# Redesigning a minibinder for YpdB, change by change

The target is the transcriptional regulatory protein YpdB from Bacillota, possibly a single domain of it.

Target sequence: MQIKVKTIDDTEKEYIEIGCYKRDERVDEIIRFVKLHQGSIEGSKEERKYRISLSDIYYIEAVDERTFIYSGKDCYESGKRLYEYEELLAERSFARISKSVIVNLMKITSIKPALNGRFLCRLKNGENVIISRKYVPAIKERLHGE

Starting binder sequence: GYERAIKKYFYYVSLFIYYGSYFLNRGELELAERAYELATKYEEYIVKIINDLNIDDPELQRILDKKIDTVDDEYRKLRHARYQQ

In silico complex, binder last:
Amino acid sequence: MQIKVKTIDDTEKEYIEIGCYKRDERVDEIIRFVKLHQGSIEGSKEERKYRISLSDIYYIEAVDERTFIYSGKDCYESGKRLYEYEELLAERSFARISKSVIVNLMKITSIKPALNGRFLCRLKNGENVIISRKYVPAIKERLHGE
Amino acid sequence: GYERAIKKYFYYVSLFIYYGSYFLNRGELELAERAYELATKYEEYIVKIINDLNIDDPELQRILDKKIDTVDDEYRKLRHARYQQ
Repeated sequence: MQIKVKTIDDTEKEYIEIGCYKRDERVDEIIRFVKLHQGSIEGSKEERKYRISLSDIYYIEAVDERTFIYSGKDCYESGKRLYEYEELLAERSFARISKSVIVNLMKITSIKPALNGRFLCRLKNGENVIISRKYVPAIKERLHGE
Repeated sequence: GYERAIKKYFYYVSLFIYYGSYFLNRGELELAERAYELATKYEEYIVKIINDLNIDDPELQRILDKKIDTVDDEYRKLRHARYQQ
């Protein structure tokens, strides 16, 4: 596989492009490596530890004082608290949308009004999460530029 | 009056939260979801009455907010349980 590197203006978004005849296991391994390099967090599932790429995460949620990371159809538990993730991911495309949920803004497809000043946040995997009234103005501001 | 209807609907909200939690703890996820859907529907009725009659009652609003938050919490537990199935 040939490698080309192109320097772009800092006003453009950085990217990786893979030219391949067929997307196969070799290409998928390259994609996984790039995703993990762009940022990851640790989670556990069935007593095993995993590195979870930020780009695969839909939301992080507190349930009964335990923290869970939702990545598509997989759910991982974390020893970190939600406020720790809020700080850790402050410079990323993640935002707190309630006292219990941090969402990946890149995974949002739409928001719509819900009961009592809340908003229903639709995600790319078809799931919905609630944006609490207190958080609505900040989330709308962050989504306005998208 | 509308106070009696709102009081009745709050009773149903509480009832279906209870049944939803009961079904959730038994692993009956479909029944739990239906119970939470009913709780939400009765919350919608309360909101409709408040809006239609332009009711300005801060205590009523506080109680409604708490019930809505409770149902949201139950849905989050249900969502989590489905990931573990």

All structures and binding outcomes here were predicted by computer, and none was measured in a laboratory.

## Trial 1: Y83R

Y83R ranked about the same as the starting design and was not kept. On the binder's third helix, Y83 had rested against the target's Y70, K73, D74, C75 and E127, with hydrogen bonds to E127 and the G72 backbone. Arginine kept only Y70 and E127, but its new salt bridge to E127 may have offset the losses.

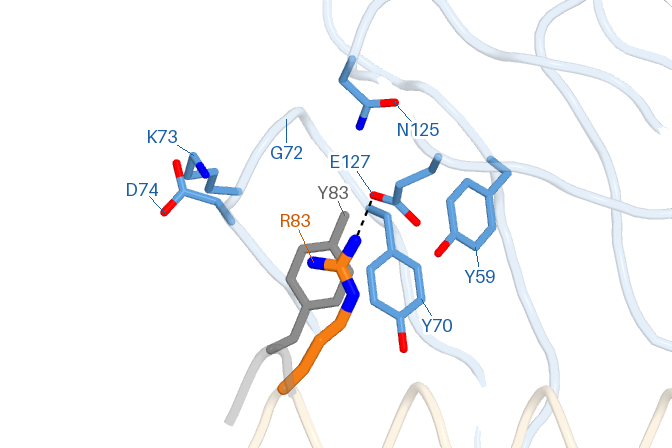
Y83R near the target's Y70 and E127, with the old side chain in gray, the new one in orange and target residues in blue. Throughout, dashed lines are the polar contacts of just the one model drawn; the discussion ignores those that don't recur across predictions.

## Trial 2: E44V/K77N/H80L

E44V/K77N/H80L was far less likely to bind, by the model, and had no reliable placement on the target. Binder E44 had leaned on the target's L115, while K77 only grazed the target's D64. H80 had lain against the target's F68 and hydrogen-bonded to Y70. Leucine cannot make that bond, a plausible cost, though any of the changes could have been responsible.

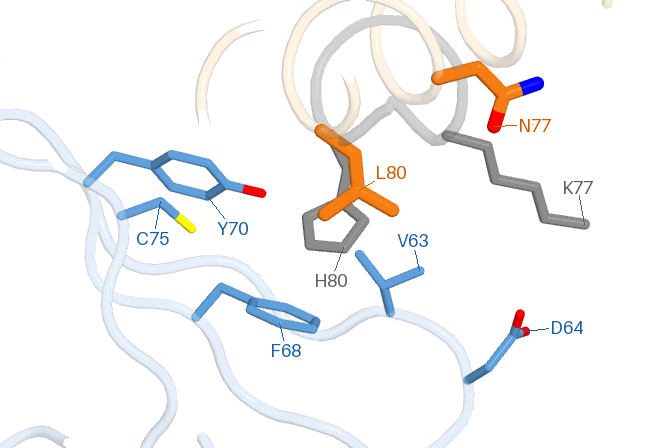
H80L and K77N beside the target's D64, F68 and Y70.

## Trial 3: D65S/I68L/H80E

D65S/I68L/H80E also ranked far worse, with no dependable binding position. Binder D65 had hydrogen-bonded to the target's N116 and paired with R133, and I68 had nestled among L115, N116 and R118. The variant removed the charge at 65, reshaped 68 and put an acid beside the target's aromatic F68, so no single cause stood out.

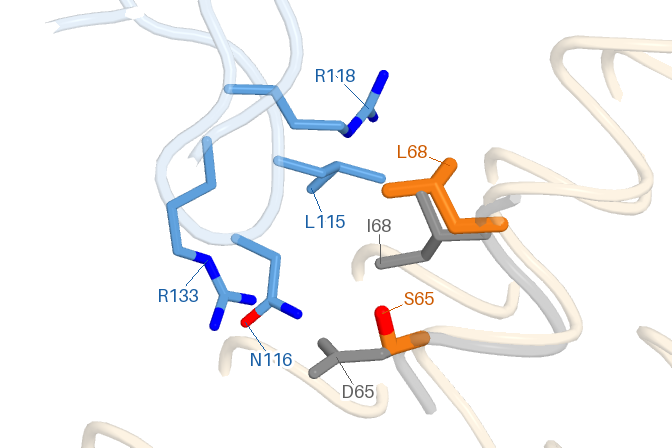
I68L and D65S laid onto the earlier design's pose, near the target's L115, N116, R118 and R133.

## Trial 4: E43A

With E43A the modelled interaction got stronger, making this the best design so far. Both glutamate and alanine at this second-helix position only brushed the target's L115, so the benefit may have come from removing a charge beside a greasy side chain. Binder V47, Q61 and D65 also gained contacts with the target's N116, R133 and R118, respectively.

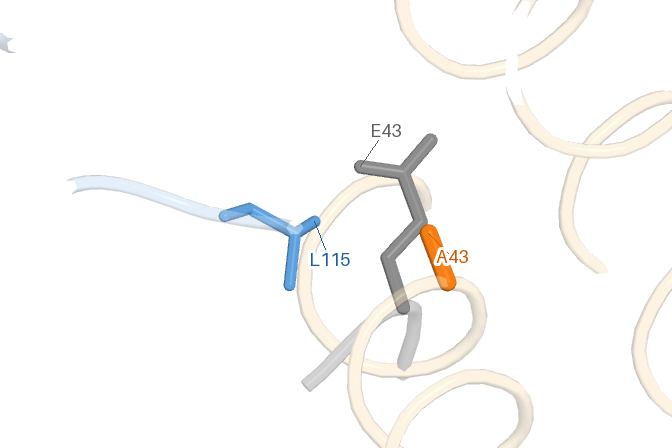
E43A next to the target's L115.

## Trial 5: Y83H

Y83H left the ranking essentially unchanged and was set aside. Histidine gave up tyrosine's contacts with the target's G72 through C75 but still touched Y70 and hydrogen-bonded to E127. Arginine had kept the same partners, suggesting that these mattered most here.

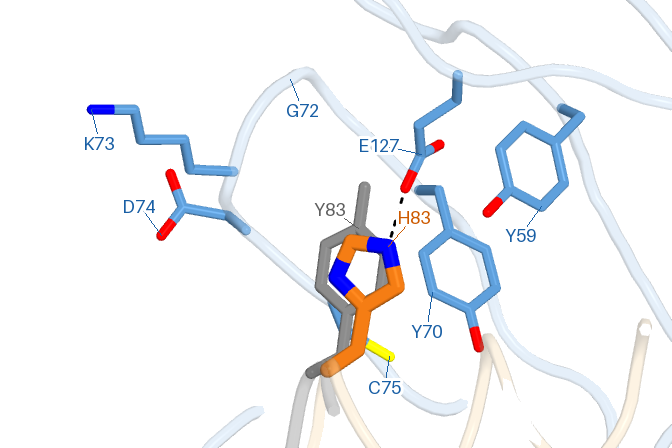
Y83H with the target's Y70, E127 and the stretch from G72 to C75.

## Trial 6: E44S/D72Y/Y75Q

E44S/D72Y/Y75Q ranked better and was carried forward. Binder D72 had formed a salt bridge with the target's R118 and touched I130. Tyrosine traded that charge pairing for a broad fit against L115, R118 and I130, plus a hydrogen bond to the L115 backbone.

On the binder, S44 largely withdrew from L115, and position 75 had no lasting contact before or after. The ring at 72 was therefore the likeliest source of the gain, although it was not tested alone.

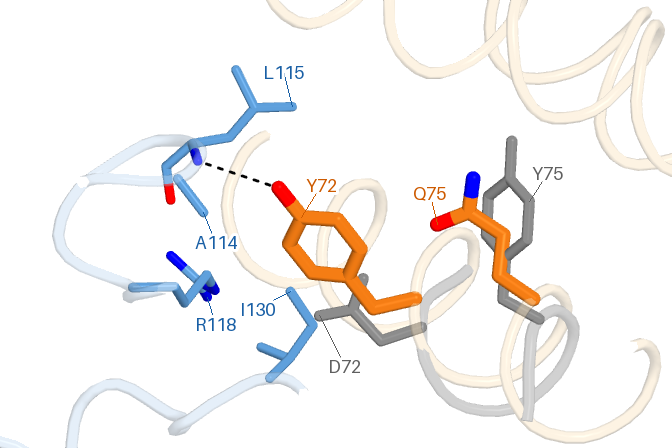
D72Y and Y75Q, with the target's L115, R118 and I130.

## Trial 7: F10N/L15K/A43L

F10N/L15K/A43L was more likely to bind, by the model, and became the best design so far. Where alanine had hardly reached the target's L115, binder L43 settled against it, a natural hydrophobic pairing. Positions 10 and 15, on the first helix, made no sustained target contact either way, but an indirect contribution from them could not be excluded.

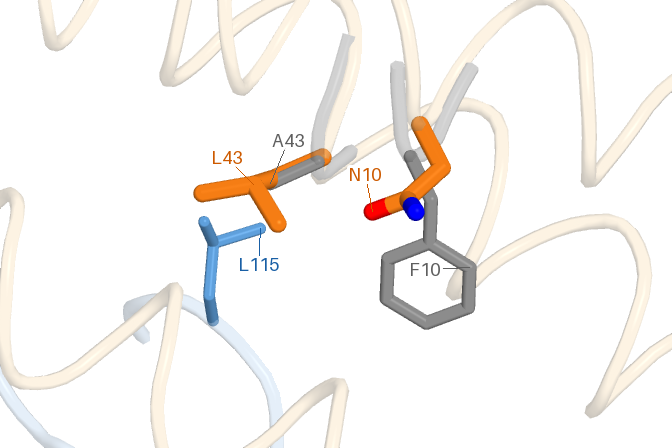
A43L and F10N, shown with the target's L115.

## Trial 8: L43R/D65Q/R79A

L43R/D65Q/R79A ranked far worse, and the model could not place it with confidence. Binder L43 gave way to a charged residue, and D65 lost the charge that had paired with the target's R118 and R133. Alanine also erased the side chain of binder R79, which had salt-bridged to the target's E61 and hydrogen-bonded to Y59 and the N128 backbone. Each loss could have hurt.

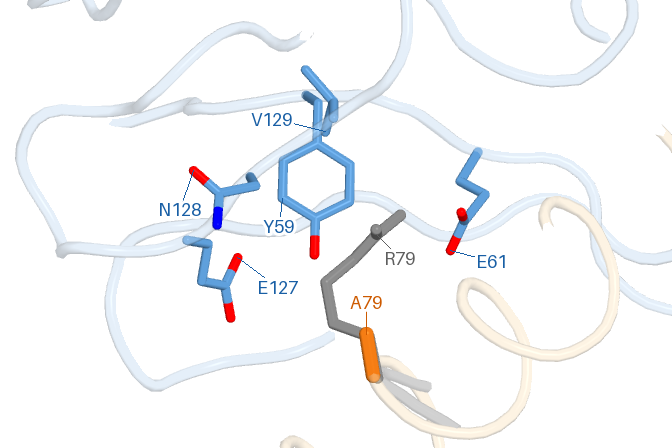
R79A laid onto the earlier design's pose, near the target's Y59, E61 and N128.

## Trial 9: Q84M

Q84M made no real difference to the modelled interaction and was not adopted. Near the binder's end, methionine sat against the target's C75, which glutamine had only skimmed. Extra hydrophobic contact there apparently counted for little.

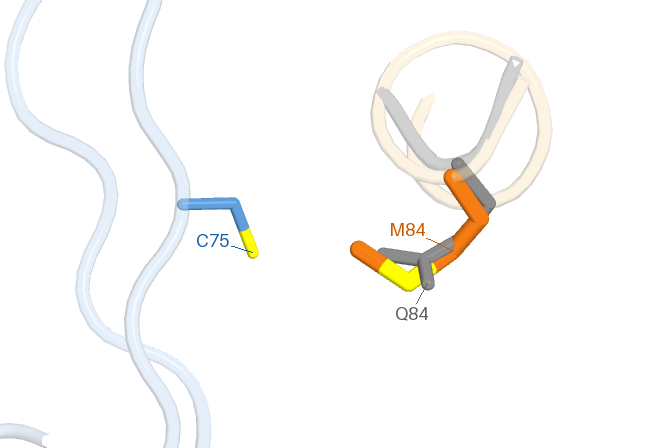
Q84M beside the target's C75.

## Trial 10: S44A/R76S/Q84R

The modelled interaction got much weaker with S44A/R76S/Q84R. Binder R76 had salt-bridged to the target's E61 and hydrogen-bonded to S100 and the A62 backbone. Short, neutral serine managed only a hydrogen bond to E61. Binder Y72 and R79 also lost packing against the target's L115 and Y59, respectively. Since positions 44 and 84 had been marginal contacts, R76S was the main suspect.

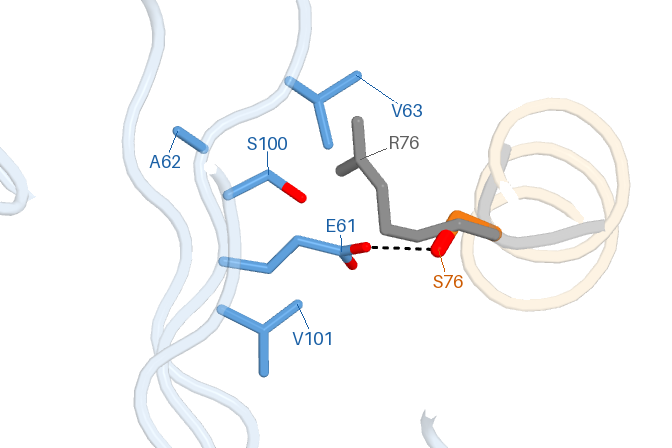
R76S among the target's E61, A62 and S100.

## Trial 11: T40E/Y83H/Q84M

T40E/Y83H/Q84M ranked roughly level with the best design so far, which stayed in place. Binder positions 40 and 84 remained at the fringes of the target's L115 and C75. H83 again held on to the target's Y70 and E127, this time adding a hydrogen bond to Y59.

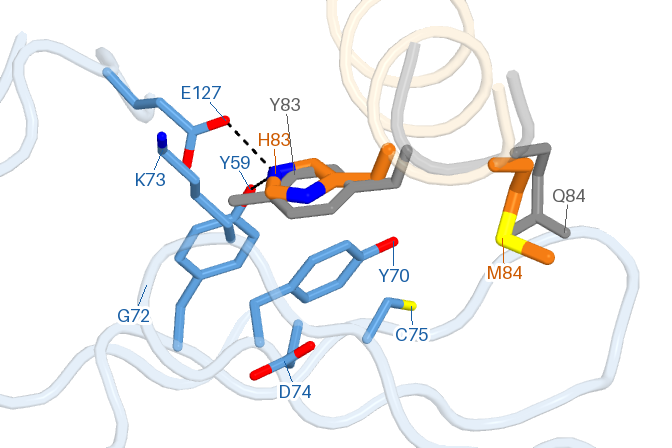
Y83H and Q84M near the target's Y59, Y70, C75 and E127.

## Trial 12: D65N/K77R/Y83L

D65N/K77R/Y83L was less likely to bind, by the model. Binder N65 hydrogen-bonded to the target's N116 and R118 but could not retain the salt bridges to R118 and R133. L83 touched only the target's Y70, losing the E127 link that tyrosine, arginine and histidine had shared. Either loss might explain the decline, which came despite new salt bridges from binder R77 and R79 to the target's D64 and E127, respectively.

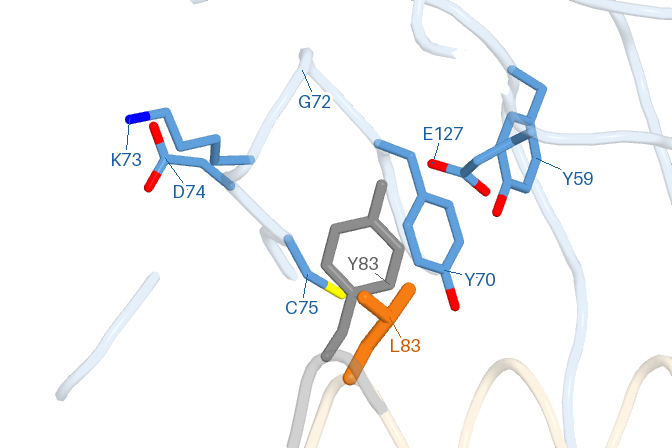
Y83L with the target's Y70 and E127.

## Trial 13: D65E/I68T/Y83E

D65E/I68T/Y83E ranked far worse and yielded no trustworthy complex. Binder position 65 stayed acidic but grew longer, while threonine at 68 offered less hydrophobic surface to the target's L115. Glutamate at 83 would have faced the target's D74 and E127, where like charges may have repelled.

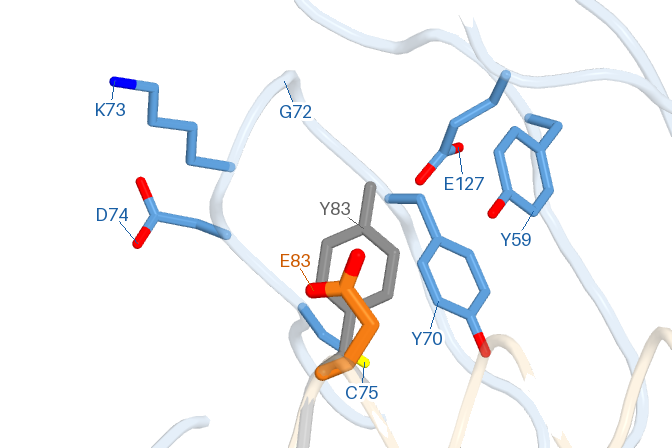
Y83E laid onto the earlier design's pose, near the target's Y70, D74 and E127.

## Trial 14: D65K/Y72N/R79A

By the model, D65K/Y72N/R79A was much less likely to bind, and its position on the target was uncertain. Lysine at 65 would have brought a positive charge toward the target's R118 and R133. The binder also lost its ring against L115 and I130 and one of its arginines facing the target's E61. These effects could not be separated.

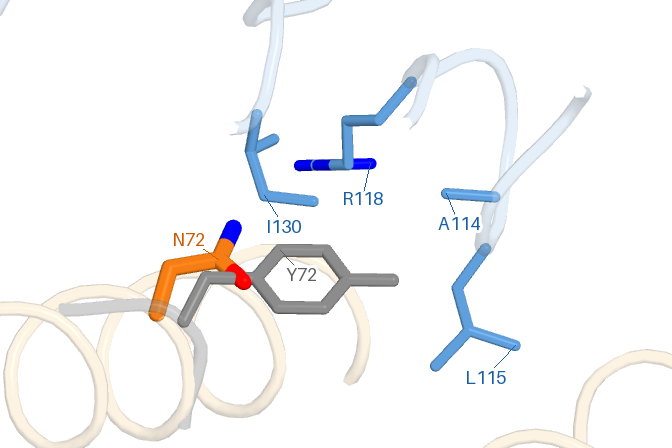
Y72N laid onto the earlier design's pose, beside the target's L115, R118 and I130.

## Trial 15: V47L/L64F/R76Q

V47L/L64F/R76Q made the modelled interaction far weaker. Binder L47 added contact with the target's L115, while F64 lost leucine's faint touch on N116. Q76 preserved the hydrogen bonds to the target's S100 and A62 backbone, but its link to E61 became a neutral hydrogen bond. Together with the serine variant, this suggested that position 76 needed its charge, though neither trial isolated it.

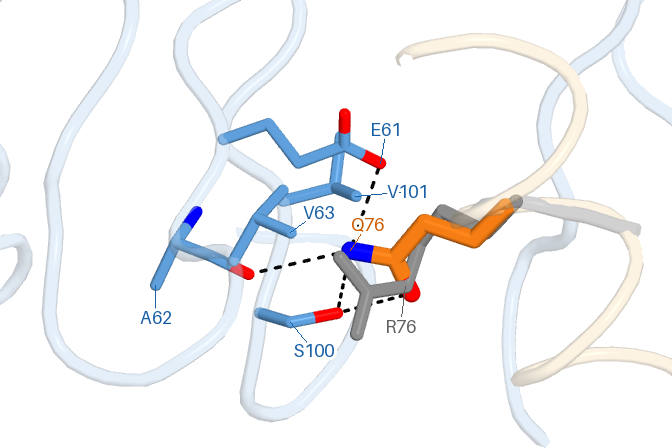
R76Q facing the target's E61, A62 and S100.

## Trial 16: I50V

I50V ranked about the same and was not retained. Neither side chain at this second-helix position made persistent contact with the target, so trimming a methyl group seemingly disturbed little.

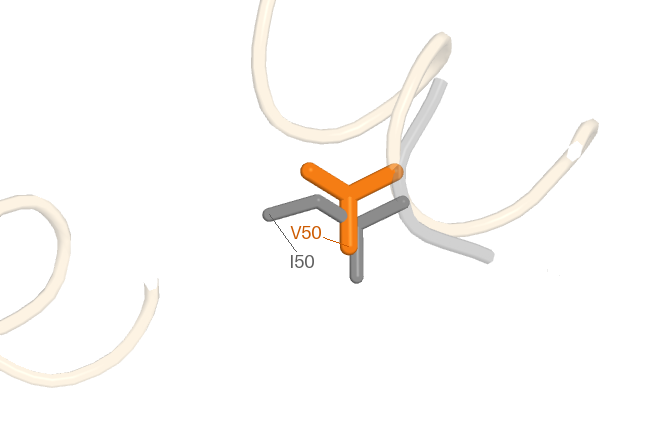
I50V, with no target residue close enough to be drawn.

## Trial 17: L64R/Y72E/Q84F

L64R/Y72E/Q84F ranked far worse, even though binder R64 and F84 made fuller contact with the target's N116 and C75. Binder E72 salt-bridged to the target's R118 and still touched I130, but lost tyrosine's packing and backbone hydrogen bond at L115. Binder I68 also left L115, and D65 lost its salt bridge to R118. As in trial 6, the ring seemed to suit this site better than an acid.

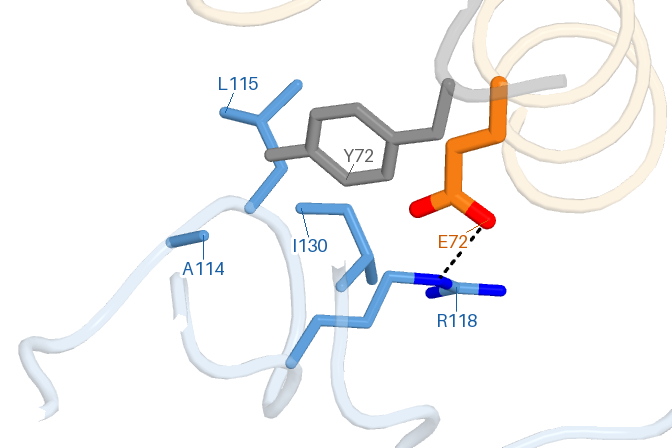
Y72E with the target's L115, R118 and I130.

## What the predictions favor against YpdB

The best design overall came from trial 7. It carried F10N/L15K/E43L/E44S/D72Y/Y75Q, ranked far better than the start and had a confidently predicted interface.

Final binder sequence: GYERAIKKYNYYVSKFIYYGSYFLNRGELELAERAYELATKYLSYIVKIINDLNIDDPELQRILDKKIDTVYDEQRKLRHARYQQ

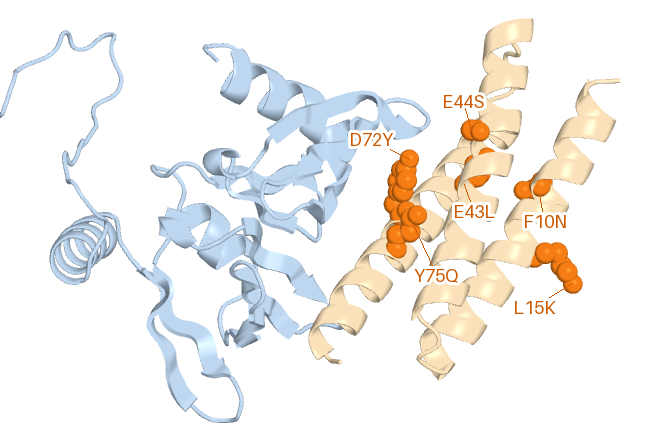
The final complex, with the target in pale blue, the binder in pale orange and side chains that differ from the start as orange spheres.

The predictions favored covering the target's L115 with hydrophobic side chains: leucine at binder position 43, isoleucine at 68 and tyrosine at 72, which also reached R118 and I130. Beside this patch, binder V47 rested on the target's N116, D65 paired with R118 and R133, and D69 paired with R118.

Farther along the third helix, they favored arginines at 76 and 79 facing the target's E61, and histidine at 80 against V63, F68 and Y70. Position 83 accepted tyrosine, histidine or arginine, each able to touch the target's Y70 and bond to E127. Binder positions 40, 50 and 84 showed little sensitivity in the trials that ranked level.

The changes to avoid, by the model, were replacing binder D65, I68 or H80, removing the positive charge at 76 or 79, placing a charge at 43, losing the ring at 72, and putting leucine or an acid at 83. Most of that evidence came from combined changes, so the cost of each one alone remained uncertain.